Editing a minibinder against Burkholderia tail completion protein gp17

Target, gp17: MADADSLTAAALRSVTAMKTYPDQAPAGAKPPYAVYQVVGGIGVVDLDNDPDDLQNARMQVAIWSPDKGESVRCMREARRAMMRAGAVPIGAPTSAFETDTKLYGRRLDFSIWFKE

Starting binder: QASLLSRLSRRQAREFRRWARQLYRFLLADGDGDEDEEEADRMFRDGMSPLFPDEEDLEEFLRSIRRELQ

Computed backbone of the complex, before any changes:
């Protein structure tokens, strides 16, 4: 069973023309690109001593592009790819803008259940 | 041997079920026609299978989710 990071990386590889990075993009990364990181999760308590404990992660995916429309289209594709891989969106995508790089961001969080 | 959902709190089990229903509903809608229903079932099963302790627990869960959506 893939963990949340592995599931996300595999799913986002199916989105064409977009590099993906964990946590942050490297210097010189060329848009469009996606960054993914775990930002929370549903706390799972009262599990028995079974080593197959079920866990949850809230995975944030952010897609950055100098063209807002491109960020929106890429997120639409990423959402579909994530859902087909077993990640469920939490809410609707949100917009962001980074003034230093002048990139439009499109963010969406996903709920992922997995075993550790 | 306890089932997967019996090891979760009532709130967590409810969230897991909601999550599963949303996923299955999406997979059904992503295709078209009867062949796509079979594909959606396979994809859903494949996504769920690693989470469950055994096949019996998985099959009971799958039947439960399908019932709720029909």
């Amino acid at each position: 069973m893939a963990d949340a990071d592995s599931l996300t990386a595999a799913a986002l590889r199916s989105v064409t023309a977009m590099k993906t990075y964990p946590d942050q993009a490297p210097a010189g990364a060329k848009p469009p690109y996606a960054v993914y990181q775990v930002v929370g999760g549903i706390g799972v308590v009262d599990l028995d001593n079974d080593p197959d404990d079920l866990q949850n992660a809230r995975m944030q995916v952010a897609i950055w592009s100098p063209d807002k429309g491109e960020s929106v289209r890429c997120m639409r594709e990423a959402r579909r790819a994530m859902m087909r891989a077993g990640a469920v969106p939490i809410g609707a995508p949100t917009s962001a803008f980074e003034t230093d790089t002048k990139l439009y961001g499109r963010r969406l969080d996903f709920s992922i259940w997995f075993k550790e | 041997q306890a089932s997967l959902l019996s090891r979760l709190s009532r709130r967590q089990a409810r969230e897991f079920r909601r999550w599963a229903r949303q996923l299955y509903r999406f997979l059904l809608a992503d295709g078209d026609g009867d062949e796509d229903e079979e594909e959606a079932d396979r994809m859903f099963r494949d996504g769920m299978s690693p989470l469950f302790p055994d096949e019996e627990d998985l099959e009971e869960f799958l039947r439960s989710i399908r019932r709720e959506l029909q």

All structures and binding outcomes here were predicted from modeled complexes of target and binder, and none was measured.

1. F52Y was predicted to be detrimental to binding. In a binder loop, Phe52 had grazed target Lys115, whereas tyrosine, with its extra hydroxyl, found no lasting partner. So small a contact change did not explain the setback. The starting design remained the incumbent, the best so far.

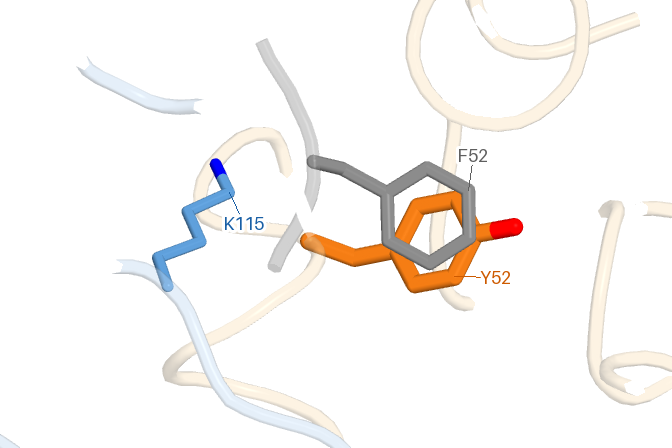
F52Y beside target Lys115, with the old side chain gray, the new one orange and the target blue. These views use one predicted model apiece and draw its polar contacts as dashes; the text follows the consensus of the predictions, so the two can differ.

2. As a variant of the incumbent, G47A was a stronger predicted binder. Gly47 in binder helix 2 had made no stable target contact, while alanine brushed target Arg84, Ala85 and Gly86. Its methyl group may have filled a small gap or steadied the helix. G47A was carried forward.

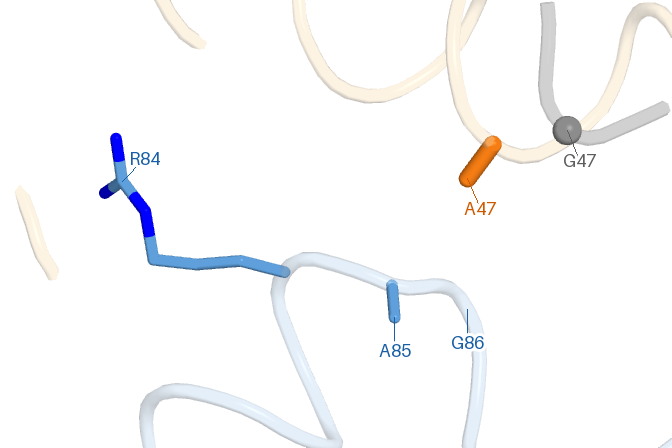
G47A with target Arg84, Ala85 and Gly86.

3. For L8W, L23F, F26W and L51V together, the model predicted greatly impaired binding. The original residues had covered target Leu54, Met83, Gly86, Val88, Trp113 and Phe114. The variant could not be placed reliably, so crowding by the three larger side chains was only a possible explanation. The incumbent stayed.

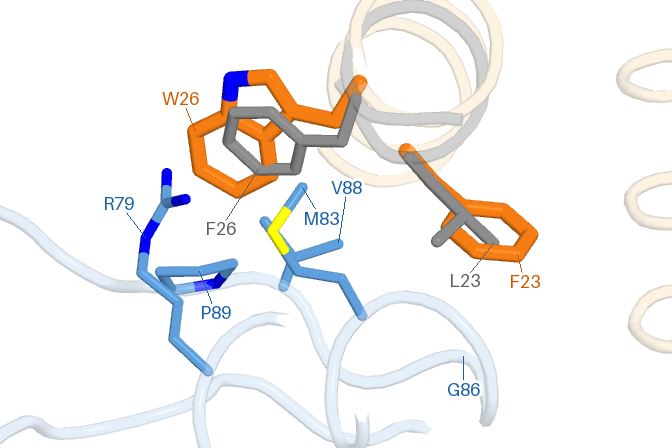
F26W and L23F near target Met83, Gly86 and Val88.

4. The modeled complex suggested that F26W, M43W, L51Q and P53Y loosened binding greatly. Binder Trp26 added target Arg79 and binder Tyr53 hydrogen-bonded to target Asp52, but Gln51 in binder helix 2 lost leucine's contacts with target Trp113 and Phe114. A polar amide probably suited that aromatic surface poorly, although no edit was tested separately. All four were dropped.

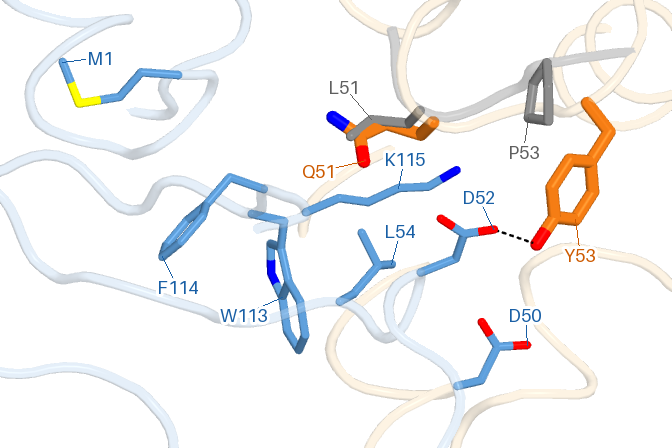
L51Q and P53Y near target Asp52, Leu54, Trp113 and Phe114.

5. For binding to the target, F26D was computed to be neutral. Aspartate in binder helix 1 lay against target Met83, as phenylalanine had, which suggested that the ring was dispensable. The incumbent kept Phe26.

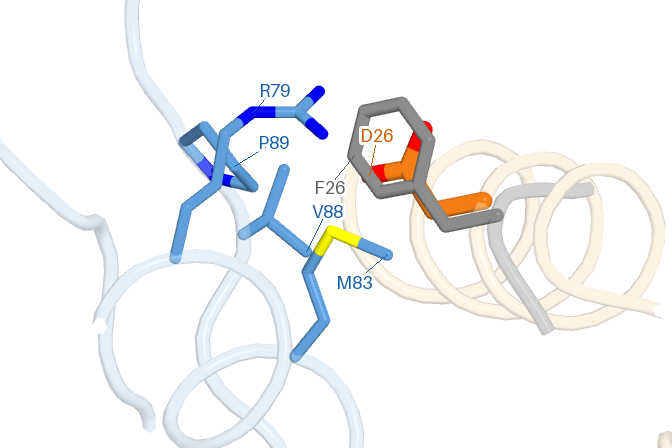
F26D with target Arg79, Met83, Val88 and Pro89.

6. The L23V variant was a weaker predicted binder than the incumbent. Leu23 in binder helix 1 had spanned target Gly86 and Val88, while valine reached only Gly86. Shorter and less suited to helices, it probably covered this patch less well. Leucine was retained.

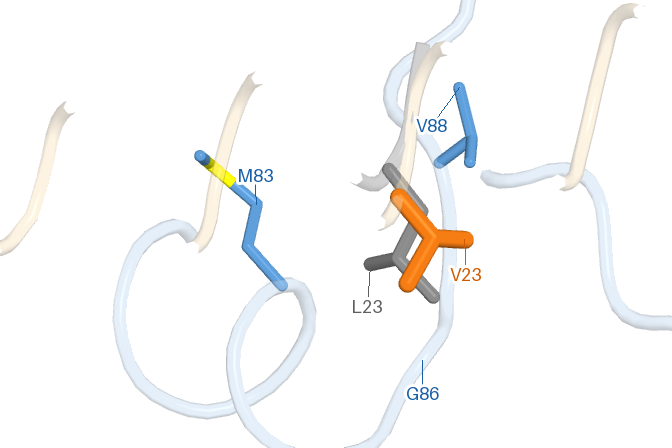
L23V with target Met83, Gly86 and Val88.

7. Modeling F16Y, F26M, M43W and A47Y gave severely impaired binding. Binder Met26 added target Val88 and Pro89, and binder Tyr47 hydrogen-bonded to the backbone of target Gly86. However, binder Asp30 and Leu51 lost their packing against target Arg80 and Leu54, respectively. Added bulk in helix 2 may have shifted the fit, but no single cause was isolated. The incumbent stayed.

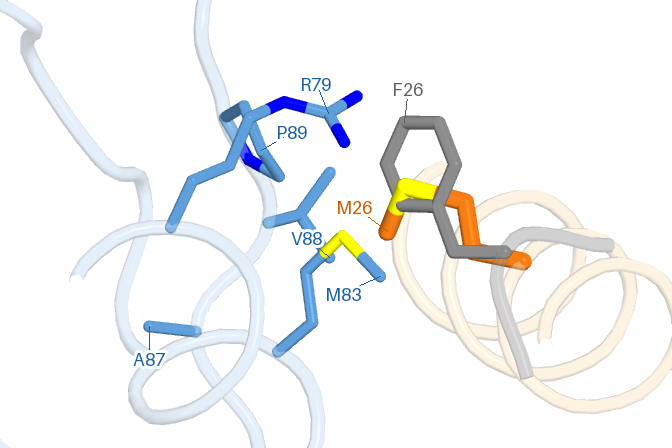
F26M near target Met83, Val88 and Pro89.

8. The modeled complex suggested that F26E left binding about the same. Glutamate in binder helix 1 preserved the contact with target Met83 and formed a salt bridge to target Arg79. Binder Leu23, Leu27 and Asp30 also settled against that methionine. The cost of drawing charges out of water may have offset these gains. The edit was not kept.

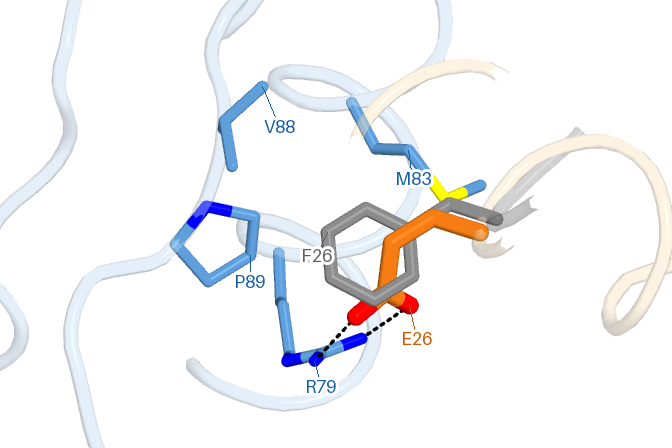
F26E with target Arg79, Met83, Val88 and Pro89.

9. F16M was predicted to be neutral for binding. In binder helix 1, methionine rested on target Leu54 and Trp113 just as phenylalanine had, so a flexible hydrophobic chain apparently served as well as a ring. Phe16 stayed in the incumbent.

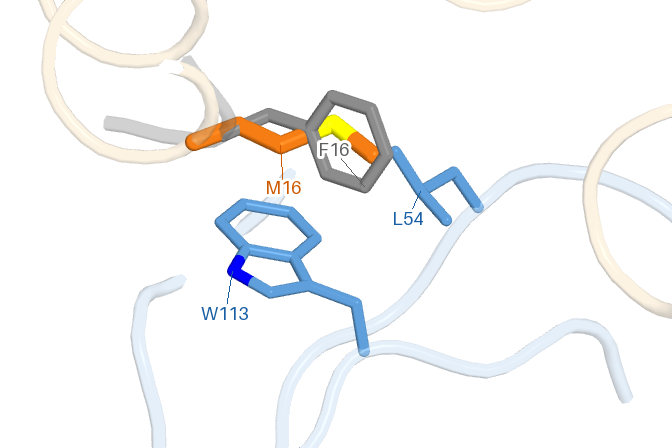
F16M beside target Leu54 and Trp113.

10. As a variant of the incumbent, E39A was expected to bind about equally well. Glu39 in binder helix 2 had paired with target Arg84 in the starting design, but had no persistent target contact in the incumbent. Alanine had none either, so there was probably little to lose. It was not adopted.

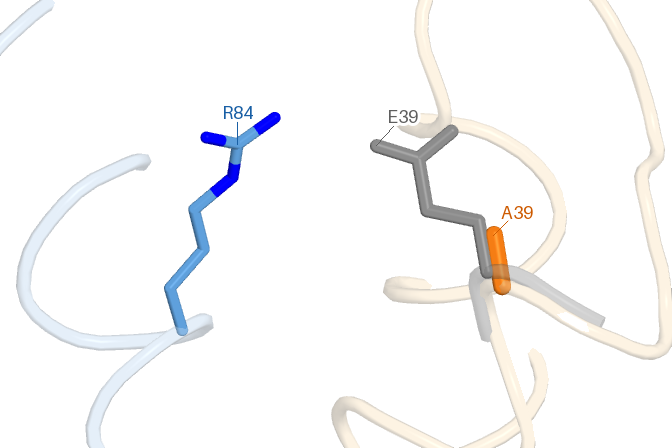
E39A near target Arg84.

11. For F26D, D30L, L51I and P53D together, the model predicted improved binding. In the binder loop, Asp53 turned proline's glancing contact with target Lys115 into a salt bridge. Leu30 in binder helix 1 gave up salt bridges to target Arg80 and Arg84 and lay against target Arg80 and Met83, both of which offer nonpolar carbon chains. Binder Ile51 held target Leu54 and Trp113 but lost target Phe114 and a backbone hydrogen bond to Lys115. Since F26D alone had been neutral, the gain probably involved the other edits. All four were carried forward.

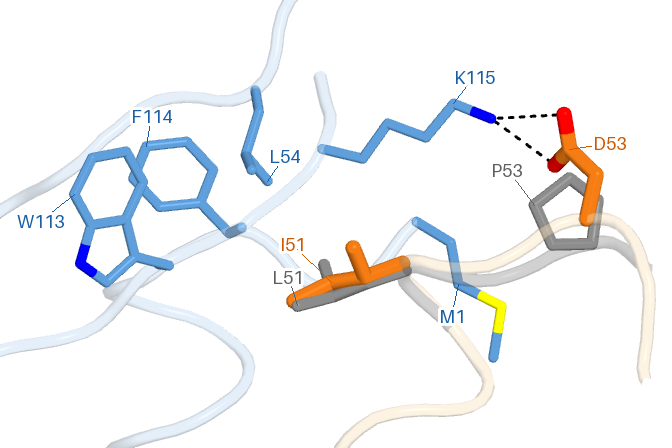
L51I and P53D near target Leu54, Trp113, Phe114 and Lys115.

12. The modeled complex suggested that L4F, E15D and A47V did not appreciably change binding. Binder Phe4 stayed on target Leu54, binder Asp15 added target Trp113, and binder Val47 sat more firmly on target Gly86. Meanwhile binder Ile51 lost target Trp113, so gains and losses may have canceled. The incumbent was unchanged.

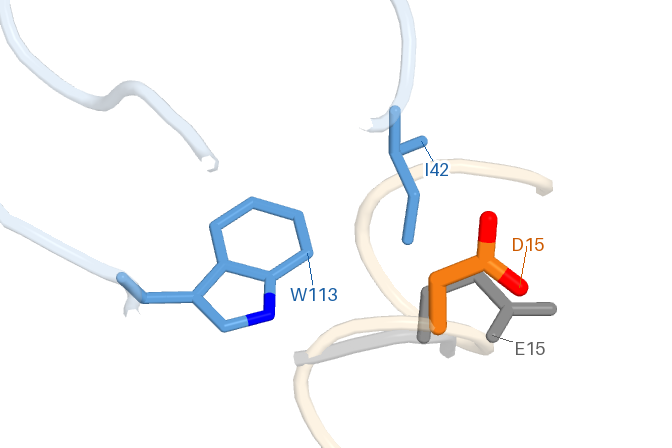
E15D beside target Ile42 and Trp113.

13. The combination of L8M, F16M, A47G and D53A was predicted to be highly detrimental to binding. Both methionines contacted target Leu54 and Trp113, but binder Ala53 could not maintain the salt bridge to target Lys115, and A47G reversed an earlier improvement. Those two losses were the likeliest causes, though their shares were unknown. The variant was discarded.

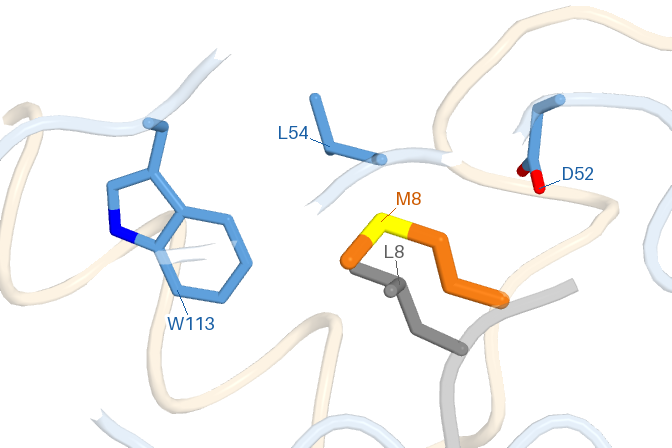
L8M with target Asp52, Leu54 and Trp113.

14. The variant carrying W19N, L23I, L27A and P50E was a far weaker predicted binder. Trp19 in binder helix 1 had covered target Val88, Ser111 and Trp113 and hydrogen-bonded to the Ser111 backbone, while asparagine kept only Trp113. Binder Ile23 also lost target Val88, binder Ala27 lost light contacts with target Met83 and Arg84, and binder Glu50 merely skimmed the surface. Stripping so much hydrophobic contact from one helix plausibly caused the decline. The incumbent stayed.

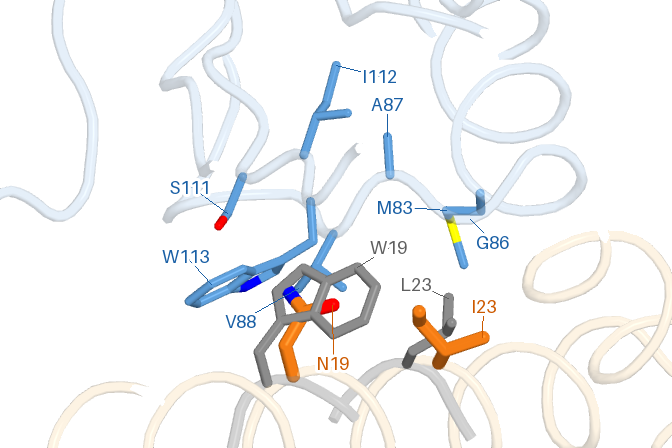
W19N and L23I near target Gly86, Val88, Ser111 and Trp113.

15. Modeling P50R gave essentially unaltered binding. Pro50 in binder helix 2 had grazed target Lys115, whereas arginine hydrogen-bonded to the backbone of target Ala85. Restraining a long, flexible side chain may have cost as much as the bond supplied. Proline was retained.

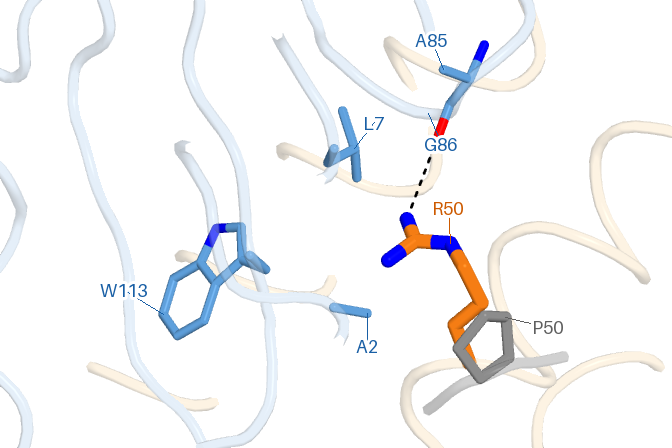
P50R near target Ala85, Gly86 and Trp113.

16. The modeled complex suggested that Q12R, E15D and L27F, all in binder helix 1, tightened binding. Where glutamine had only brushed target Val44 and Trp113, binder Arg12 lay against that tryptophan and hydrogen-bonded to the backbone of target Leu54. Binder Asp15 kept target Ile42 and added Trp113. Binder Phe27 firmed up a faint contact with target Arg84, which binder Leu30 now also reached. Arginine pairs well with aromatic rings, which may have helped at both sites, but no edit could be credited alone. All three were carried forward.

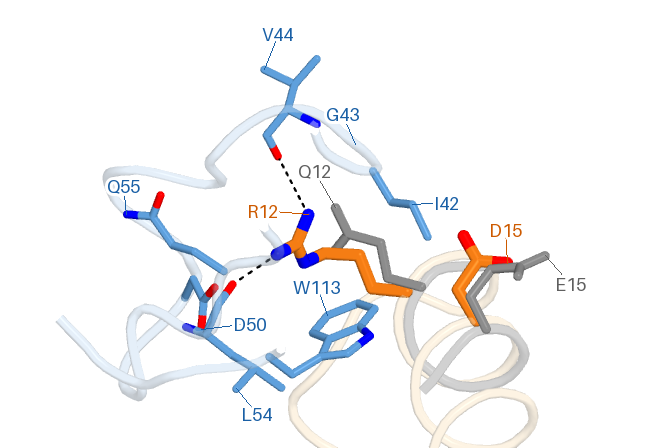
Q12R and E15D near target Ile42, Val44, Leu54 and Trp113.

17. For binding to the target, D53N was computed to be neutral. In the binder loop, the salt bridge to target Lys115 gave way to a light touch. The charge thus appeared dispensable here, which cautioned against blaming variant 13 on the lost bridge alone. The incumbent kept Asp53.

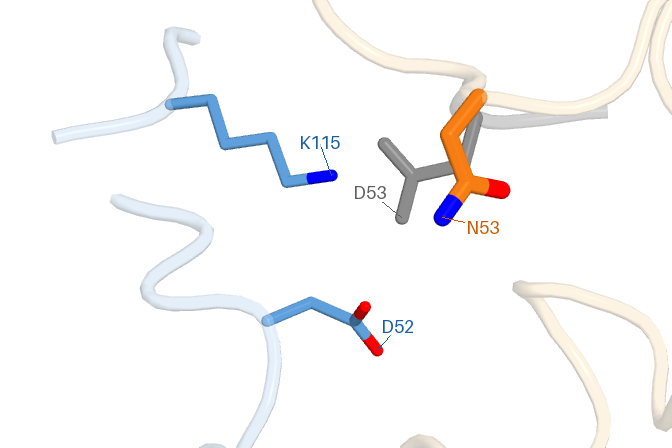
D53N with target Asp52 and Lys115.

The best design was variant 16, which carried Q12R, E15D, F26D, L27F, D30L, G47A, L51I and P53D. It was predicted to bind far better than the starting design, and its interface was modeled with confidence.

Final binder: QASLLSRLSRRRARDFRRWARQLYRDFLALGDGDEDEEEADRMFRDAMSPIFDDEEDLEEFLRSIRRELQ

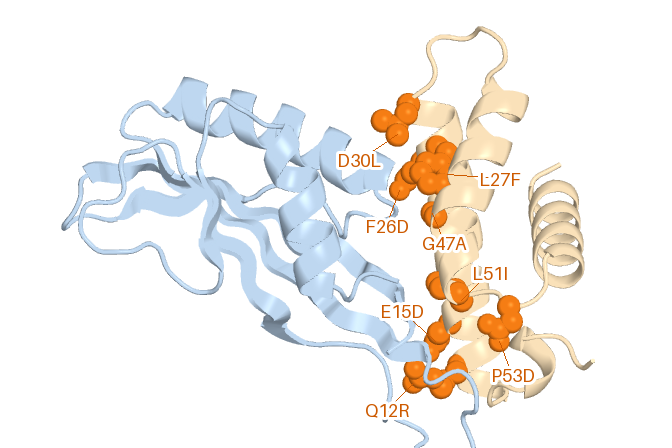
The whole final complex, with the target pale blue, the binder pale orange and side chains that differ from the start as orange spheres.

The predictions favored a binder that covered target Leu54, Val88 and Trp113 with hydrophobic side chains, supplied by binder Leu8, Phe16, Trp19, Leu23 and Ile51. Position 16 accepted methionine, while position 23 preferred leucine to valine. At position 47, facing target Arg84 to Gly86, alanine was favored over glycine. Support for tryptophan at 19 and leucine or isoleucine at 51 came only from grouped edits.

Around that core, the predictions favored, also in groups, binder Arg12 and Asp15 against target Trp113, and binder Phe27 and Leu30 along the target helix bearing Arg80, Met83 and Arg84. Binder position 53 accepted aspartate or asparagine beside target Lys115, and positions 26, 39 and 50 tolerated every single edit tried. The predictions disfavored tyrosine at binder position 52, along with combinations that put polar residues at 19 or 51 or introduced several bulky aromatics at once. An extra salt bridge or hydrogen bond did not by itself ensure tighter predicted binding.